Interviewer: What chemical problem does this site pose?

Designer: It is a mostly helical surface where charged groups lie among threonines and nonpolar side chains. A binder has to cover the greasy parts without leaving polar groups buried and unpaired. Every structure and binding outcome here is a prediction from modeled complexes, not a measurement.

Interviewer: The target is a stress-response A/B barrel domain-containing protein from leotiomyceta: MAPITRVTMIKLREEDIDMALKGFETFAKTQTKEGKPYILSMEAGPARGSVRDQGYTFVTKSVFTCVDDQKFYEDKCPAHQEYKTFLKENTSGVSGLISVNFEPSCSFSI

The starting binder is this nanobody: QVQLQESGGGLVQPGGSLRLSCAASGTTFKFPARGWYRQAPGKERELVASILSLGSTNYAESVEGRFTISRDNVKNTLYLQMNSLKPEDTAMYYCRDYFDDSWGQGTQVTVSS

This is the structural model for those sequences.
């Protein structure tokens, strides 16, 4: 099964980014499927800003072993649902969100 | 910073029961996600059970069906009901608050005949 990478970009106020990071850290510590952690890697951070960022200020990246795990993440993962609720309750709101899933077809590193 | 204090550990025979408590103070959330972990001598600390803010629970395979995590949000107290205890459940048991990444000092559970 090919790994799936998910990138999510979120429009948050600058003052909410630290709280969003703390919530994401809690999410990373609590994510499970059938009693076990299942997300291969999780990263998040503030956007560095550019003329093409379209106002997105916060970015997450998650890697899944397979498409079934990515679907579990979207549909059933309790920690993911907790994180969405956390953002709604502990920030002034999410004014934009884009999520993209893909299988890496090319990978390079130095 | 949240402060956590475990209690309720002790010595029990195989097949017996214990109930652990974890009292919290200084919390920043009304329904914080928390968990119980355990560590036997010479082993890594392992997850036993967790309960998330919205009430979802998760259990290690080795304890599922025997242990129950619960909480009293008025008392800000986390519980672990441990039934059908086995010698391999012998460990120091710790309470964890995930948001603050804080740990209690632990309570010893010893299961021996």
């Amino acid at each position: 099964m090919a790994p799936i990478t998910r990138v999510t970009m979120i429009k948050l106020r600058e003052e909410d980014i630290d709280m969003a990071l703390k919530g994401f850290e809690t999410f990373a510590k609590t994510q499970t499927k059938e009693g076990k952690p299942y997300i291969l890697s999780m990263e998040a951070g503030p956007a560095r800003g550019s003329v093409r960022d379209q106002g997105y200020t916060f970015v997450t990246k998650s890697v899944f072993t397979c498409v079934d795990d990515q679907k579990f993440y979207e549909d059933k993962c309790p920690a993911h649902q907790e994180y969405k609720t956390f953002l709604k309750e502990n920030t002034s709101g999410v004014s934009g969100l884009i999520s993209v899933n893909f299988e890496p077809s090319c990978s390079f590193s130095i | 910073q949240v402060q956590l204090q475990e209690s309720g550990g002790g010595l029990v025979q195989p097949g017996g029961s214990l109930r652990l408590s974890c009292a919290a103070s200084g919390t920043t959330f009304k329904f914080p996600a928390r968990g119980w972990y355990r560590q036997a001598p010479g082993k890594e600390r392992e997850l036993v059970a967790s309960i998330l803010s919205l009430g979802s629970t998760n259990y290690a395979e080795s304890v599922e069906g025997r242990f129950t995590i619960s909480r009293d949000n008025v008392k800000n107290t986390l519980y672990l009901q441990m039934n059908s205890l086995k010698p391999e459940d012998t460990a120091m048991y710790y309470c964890r608050d995930y948001f603050d990444d804080s740990w209690g000092q632990g309570t010893q559970v010893t299961v021996s005949s």

Numbering runs sequentially along each chain, with no antibody scheme. What does the binder change L52R do?

Designer: L52, in CDR2, packs against the target's T30, P78 and A79. With arginine, predicted binding is greatly reduced. No reliable pose emerges, probably because a long, charged side chain suits that largely nonpolar patch poorly. The starting sequence remains the working design.

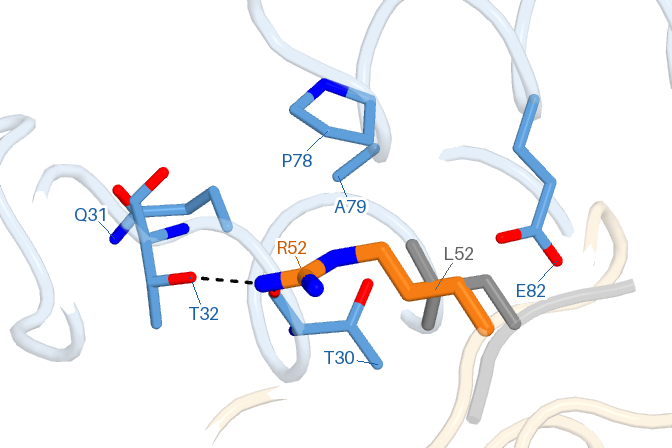
L52R beside target T30, Q31, T32, P78, A79 and E82, with the old side chain gray, the new one orange and target residues blue. The close-ups each come from a single predicted structure, whose polar contacts are dashed; a bond that most other predictions lack is treated as absent in the text.

Interviewer: What about L54A together with Y98F?

Designer: L54, in CDR2, rests on target E82 and T85, and its backbone hydrogen-bonds to E82. Y98, in CDR3, lies against target K29 and T30. The pair gives a predicted gain and becomes the working design. A54 keeps its E82 contacts but leaves T85, while F98 keeps the packing and adds a backbone hydrogen bond to K29. The leucine's bulk or the tyrosine's hydroxyl may be a burden, but neither change can be credited alone.

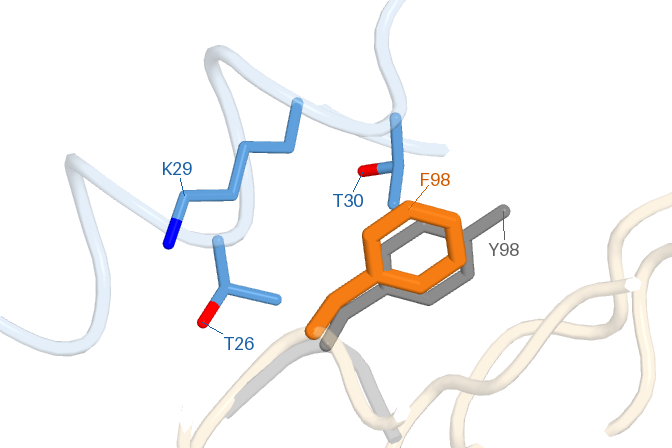
Y98F with target T26, K29 and T30.

Interviewer: And N58S?

Designer: N58, in CDR2, packs on and hydrogen-bonds to T32 in a target loop. Predicted binding is improved, so the serine is carried forward. It keeps the hydrogen bond without the packing, and binder A54 stops packing on E82. A smaller polar group may make that bond more easily, though the contacts don't really explain the gain.

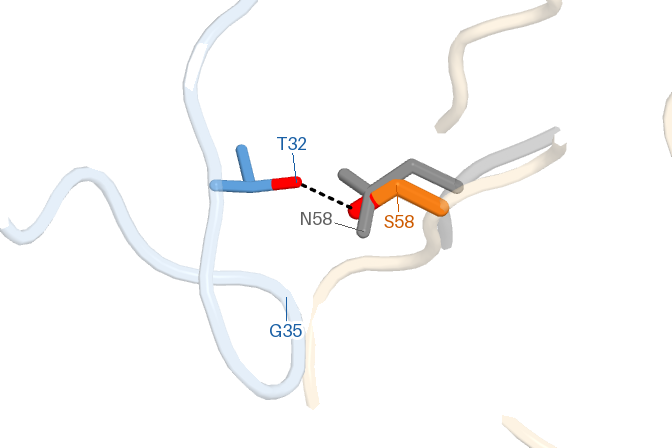
N58S with target T32 and G35.

Interviewer: How does D101E fare?

Designer: D101, in CDR3, sits against target K29 and forms a salt bridge with it. The result is a large predicted loss, with no dependable model of the complex. Since the charge is the same, I infer that reach matters: an extra methylene may misplace the carboxylate. The aspartate stays.

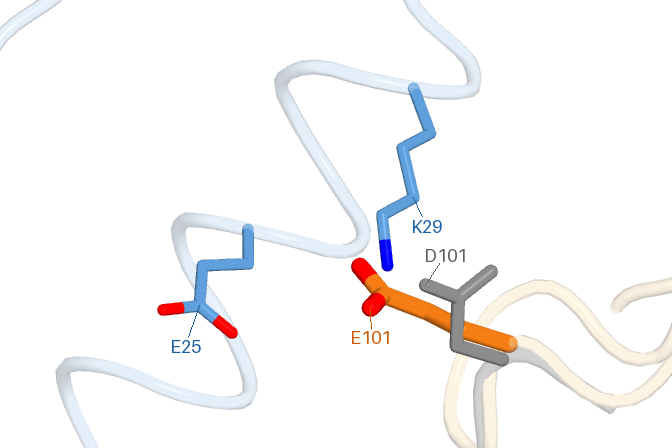
D101E, laid onto the earlier design's pose, with target E25 and K29.

Interviewer: What happens with A33P?

Designer: A33, in CDR1, only grazes target T30. Predicted affinity is much higher with proline, and this mutant becomes the working design. P33 packs against T26 on the target helix. Its ring probably fills a small gap, and by restricting the backbone it may also hold the loop in a suitable shape.

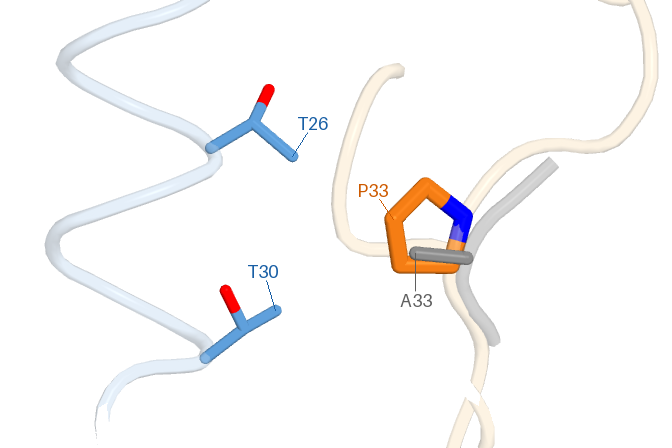
A33P with target T26 and T30.

Interviewer: What does F98L do?

Designer: The binder's F98 lies on target K29 and T30. Leucine is predicted to be harmful, so the ring is retained. L98 touches the same residues. Elsewhere, binder P33 picks up T30 and S56 picks up P78, while R96 stops packing on K29. A flat ring may cover the lysine's hydrocarbon stem better than a branched chain does.

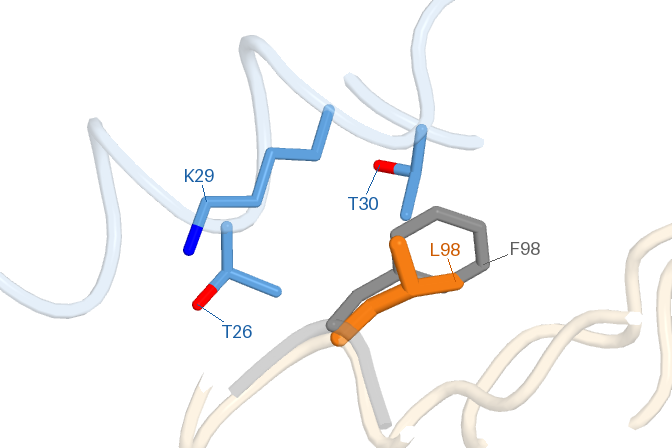
F98L with target T26, K29 and T30.

Interviewer: Suppose A54L and F98Y go in together.

Designer: A54 holds target E82 through a backbone hydrogen bond, and F98 covers K29 and T30. Predicted binding is reduced, and neither change is kept. L54 regains packing on E82 and T85, and Y98 has the same partners as phenylalanine. Restoring these starting residues agrees with the earlier result, again without separating them. More contact need not mean better predicted binding.

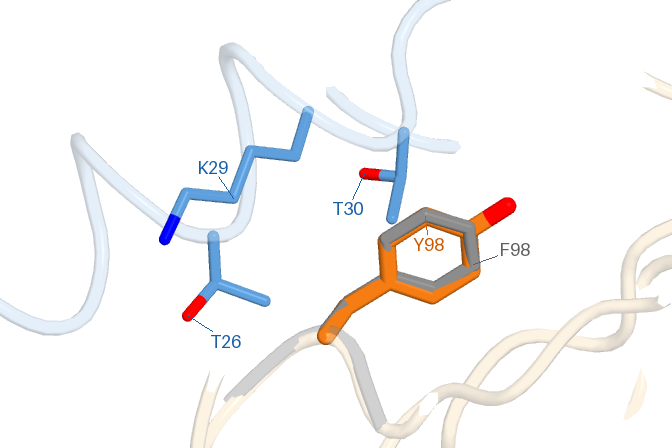
F98Y with target T26, K29 and T30.

Interviewer: And L52T?

Designer: In the working design, L52 touches target T30, P78, A79 and E82. Predicted affinity is far lower, and the mutant has no trustworthy pose. Threonine is shorter and more polar, so it probably cannot span the patch. As with arginine, leucine's combination of size and greasiness is lost, so L52 stays.

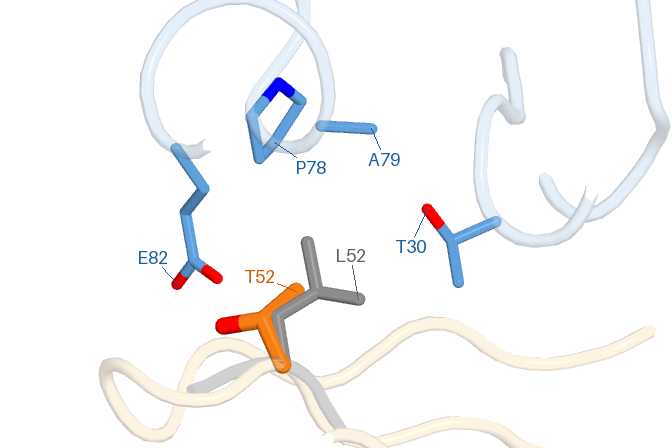
L52T, laid onto the earlier design's pose, with target T30, P78, A79 and E82.

Interviewer: What about F98T?

Designer: That replaces the ring lying over target K29 and T30. It brings a large predicted loss and is dropped. The complex cannot be modeled with confidence. Leucine costs less, which suggests that this position needs nonpolar bulk, best supplied by a ring.

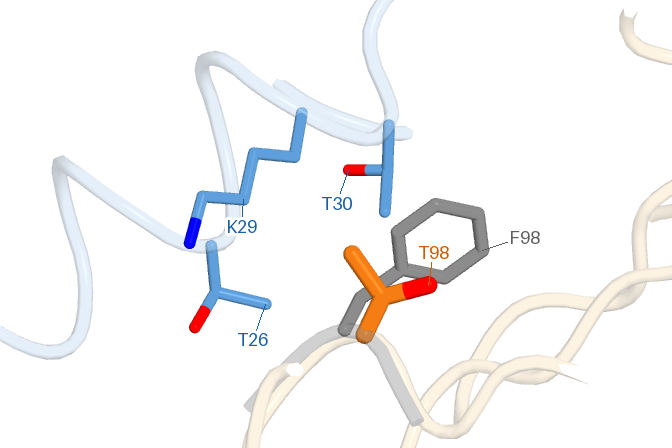
F98T with target T26, K29 and T30.

Interviewer: How does G55M turn out?

Designer: G55, in CDR2, makes only glancing contact with target E82. Methionine is predicted to be very harmful, so glycine remains. No convincing pose is found, and so slight a contact doesn't explain that. Glycine may allow a backbone turn that other residues adopt poorly.

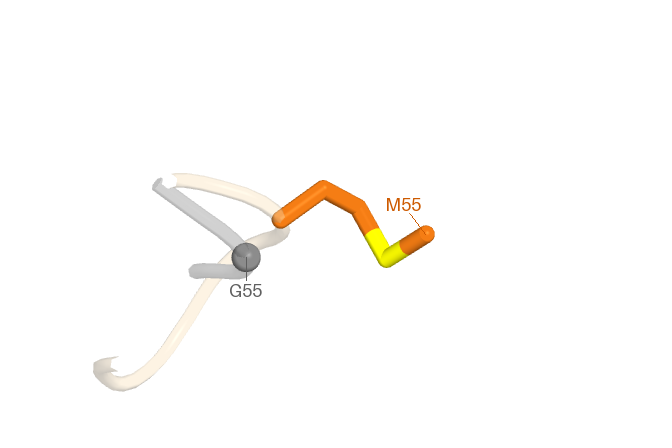
G55M, laid onto the earlier design's pose, with no target residue close enough to be drawn.

Interviewer: What does S53I do?

Designer: S53, also in CDR2, hydrogen-bonds to target E82 through its backbone. Predicted binding is sharply reduced, and the serine is kept. I53 preserves that bond and adds packing on E82, while the binder's F29 loses touch with target N90. A bulky nonpolar group beside the carboxylate may crowd it or shield it from water.

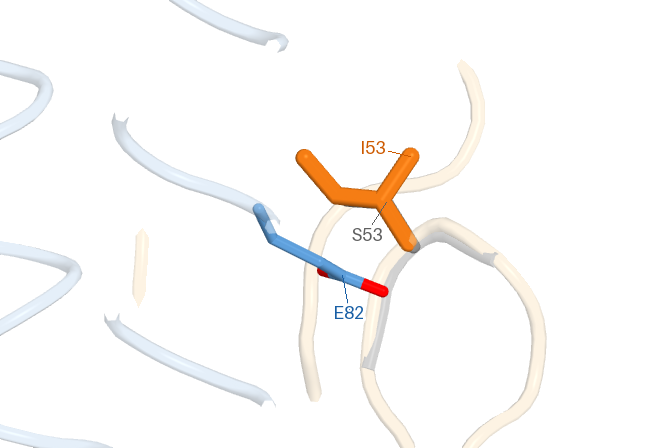
S53I with target E82.

Interviewer: And A54K?

Designer: A54's contact is its backbone hydrogen bond to target E82. Predicted binding is essentially unchanged, and the working design keeps alanine. K54 retains the bond, packs on E82 and forms a salt bridge with target E89, while binder F29 again leaves N90. An exposed salt bridge may barely repay the cost of ordering a lysine and displacing water.

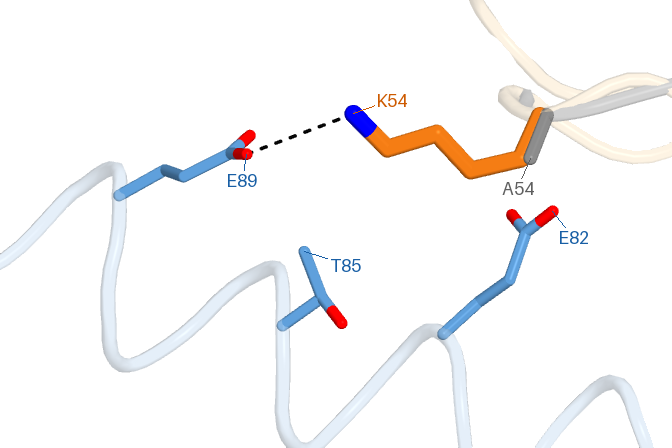
A54K with target E82, T85 and E89.

Interviewer: What happens with L52P?

Designer: This removes the leucine spanning target T30, P78, A79 and E82. There is a severe predicted loss, with no credible pose, so the change is set aside. Proline is nonpolar, but it probably lacks the reach and may distort the backbone leading into CDR2.

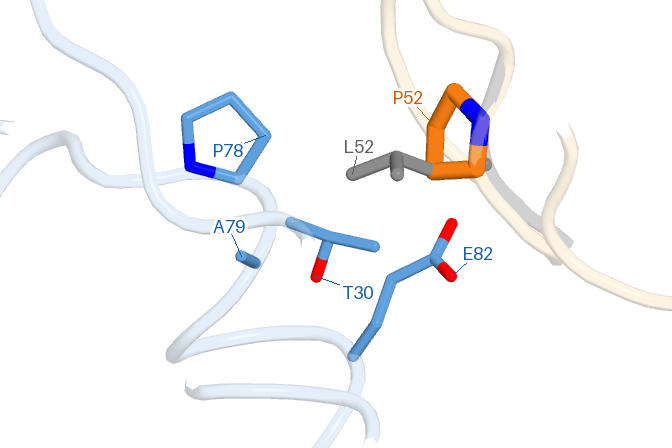
L52P, laid onto the earlier design's pose, with target T30, P78, A79 and E82.

Interviewer: How about G55Y with R96D?

Designer: G55 just brushes target E82. R96, in CDR3, packs against target K29 despite their like charges. Together the changes leave predicted affinity much lower, and neither is adopted. The model settles on no reliable arrangement. Aspartate might seem a natural partner for lysine, but methionine at 55 is already very costly alone, so the tyrosine could account for everything. R96D can't be judged separately.

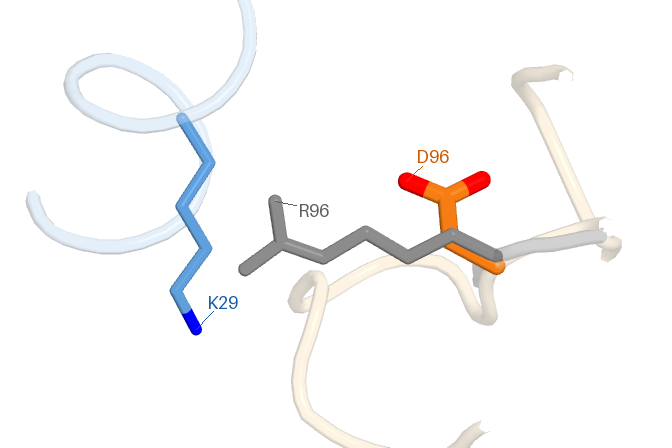
R96D, laid onto the earlier design's pose, with target K29.

Interviewer: And S53F?

Designer: S53 contributes its backbone bond to target E82. Phenylalanine is predicted to be harmful, though less so than isoleucine, and serine stays. F53 keeps the bond and reaches target T26 and F86. The binder's A54 also gains packing on E82, S56 a hydrogen bond to E82, and F99 packing on T26. Those contacts may partly offset the cost of bulk here, but they don't explain the net loss.

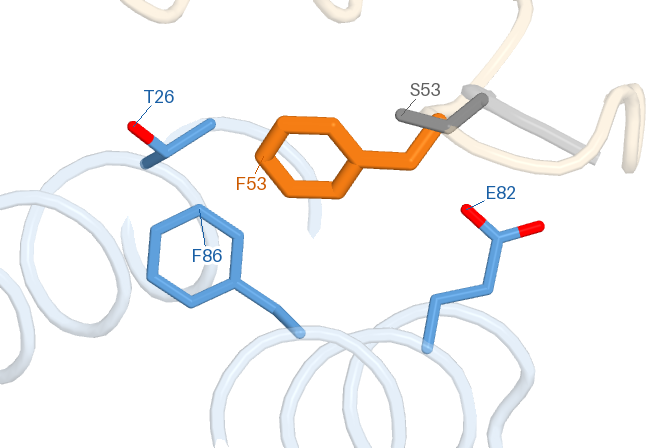
S53F with target T26, E82 and F86.

Interviewer: What does F99Y do?

Designer: F99, in CDR3, packs on target K22 and F86, with a backbone hydrogen bond to K22. Predicted binding is greatly reduced, so phenylalanine is retained. Y99 keeps that bond and F86, trades packing on K22 for T26, and hydrogen-bonds to E82. Binder S53 gains a hydrogen bond to E82, S56 packing on P78, and F98 a backbone bond to T26. However, A54 loses its bond to E82, and D101 its packing on K29. The hydroxyl may pull the ring toward E82 and disturb a better arrangement.

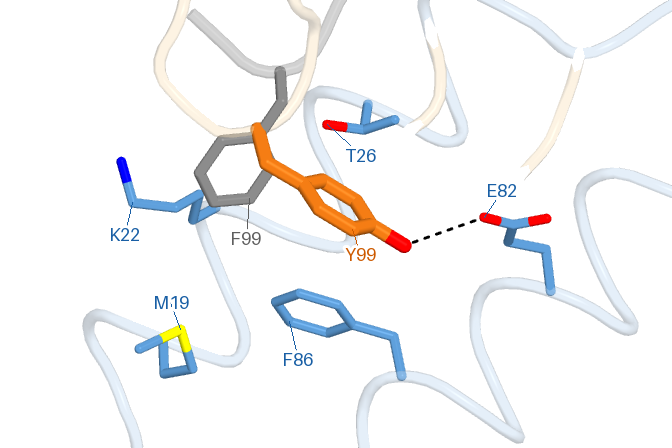
F99Y with target M19, K22, T26, E82 and F86.

Interviewer: Which design comes out best overall?

Designer: The one carrying A33P, L54A, N58S and Y98F. Its predicted binding is greatly improved over the start, and its interface is modeled with confidence.

Its sequence is: QVQLQESGGGLVQPGGSLRLSCAASGTTFKFPPRGWYRQAPGKERELVASILSAGSTSYAESVEGRFTISRDNVKNTLYLQMNSLKPEDTAMYYCRDFFDDSWGQGTQVTVSS

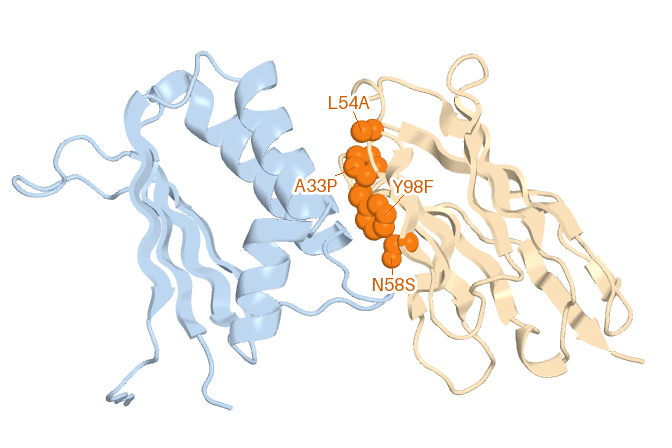
The whole final complex, with the target pale blue, the binder pale orange and side chains that differ from the start as orange spheres.

Interviewer: So what does this target want from a binder?

Designer: The predictions favor well-fitted nonpolar side chains: leucine at binder position 52 over target T30, P78 and A79, proline at 33 against T26, and phenylalanines at 98, over K29 and T30, and at 99, against K22 and F86. Binder F29 also covers F86 and N90, though no mutant tests it.

Around those, they favor short polar partners, with aspartate at 101 for K29 and serine at 58 for T32. Target E82 is held by the backbone at 53 and 54, with serine preferred at 53, alanine or lysine acceptable at 54, and glycine next door at 55.

They argue against charge or a shorter side chain at 52, nonpolar bulk at 53, replacing the glycine, losing the ring at 98, adding a hydroxyl at 99 and lengthening the acid at 101. Extra contacts alone are a poor guide to predicted affinity.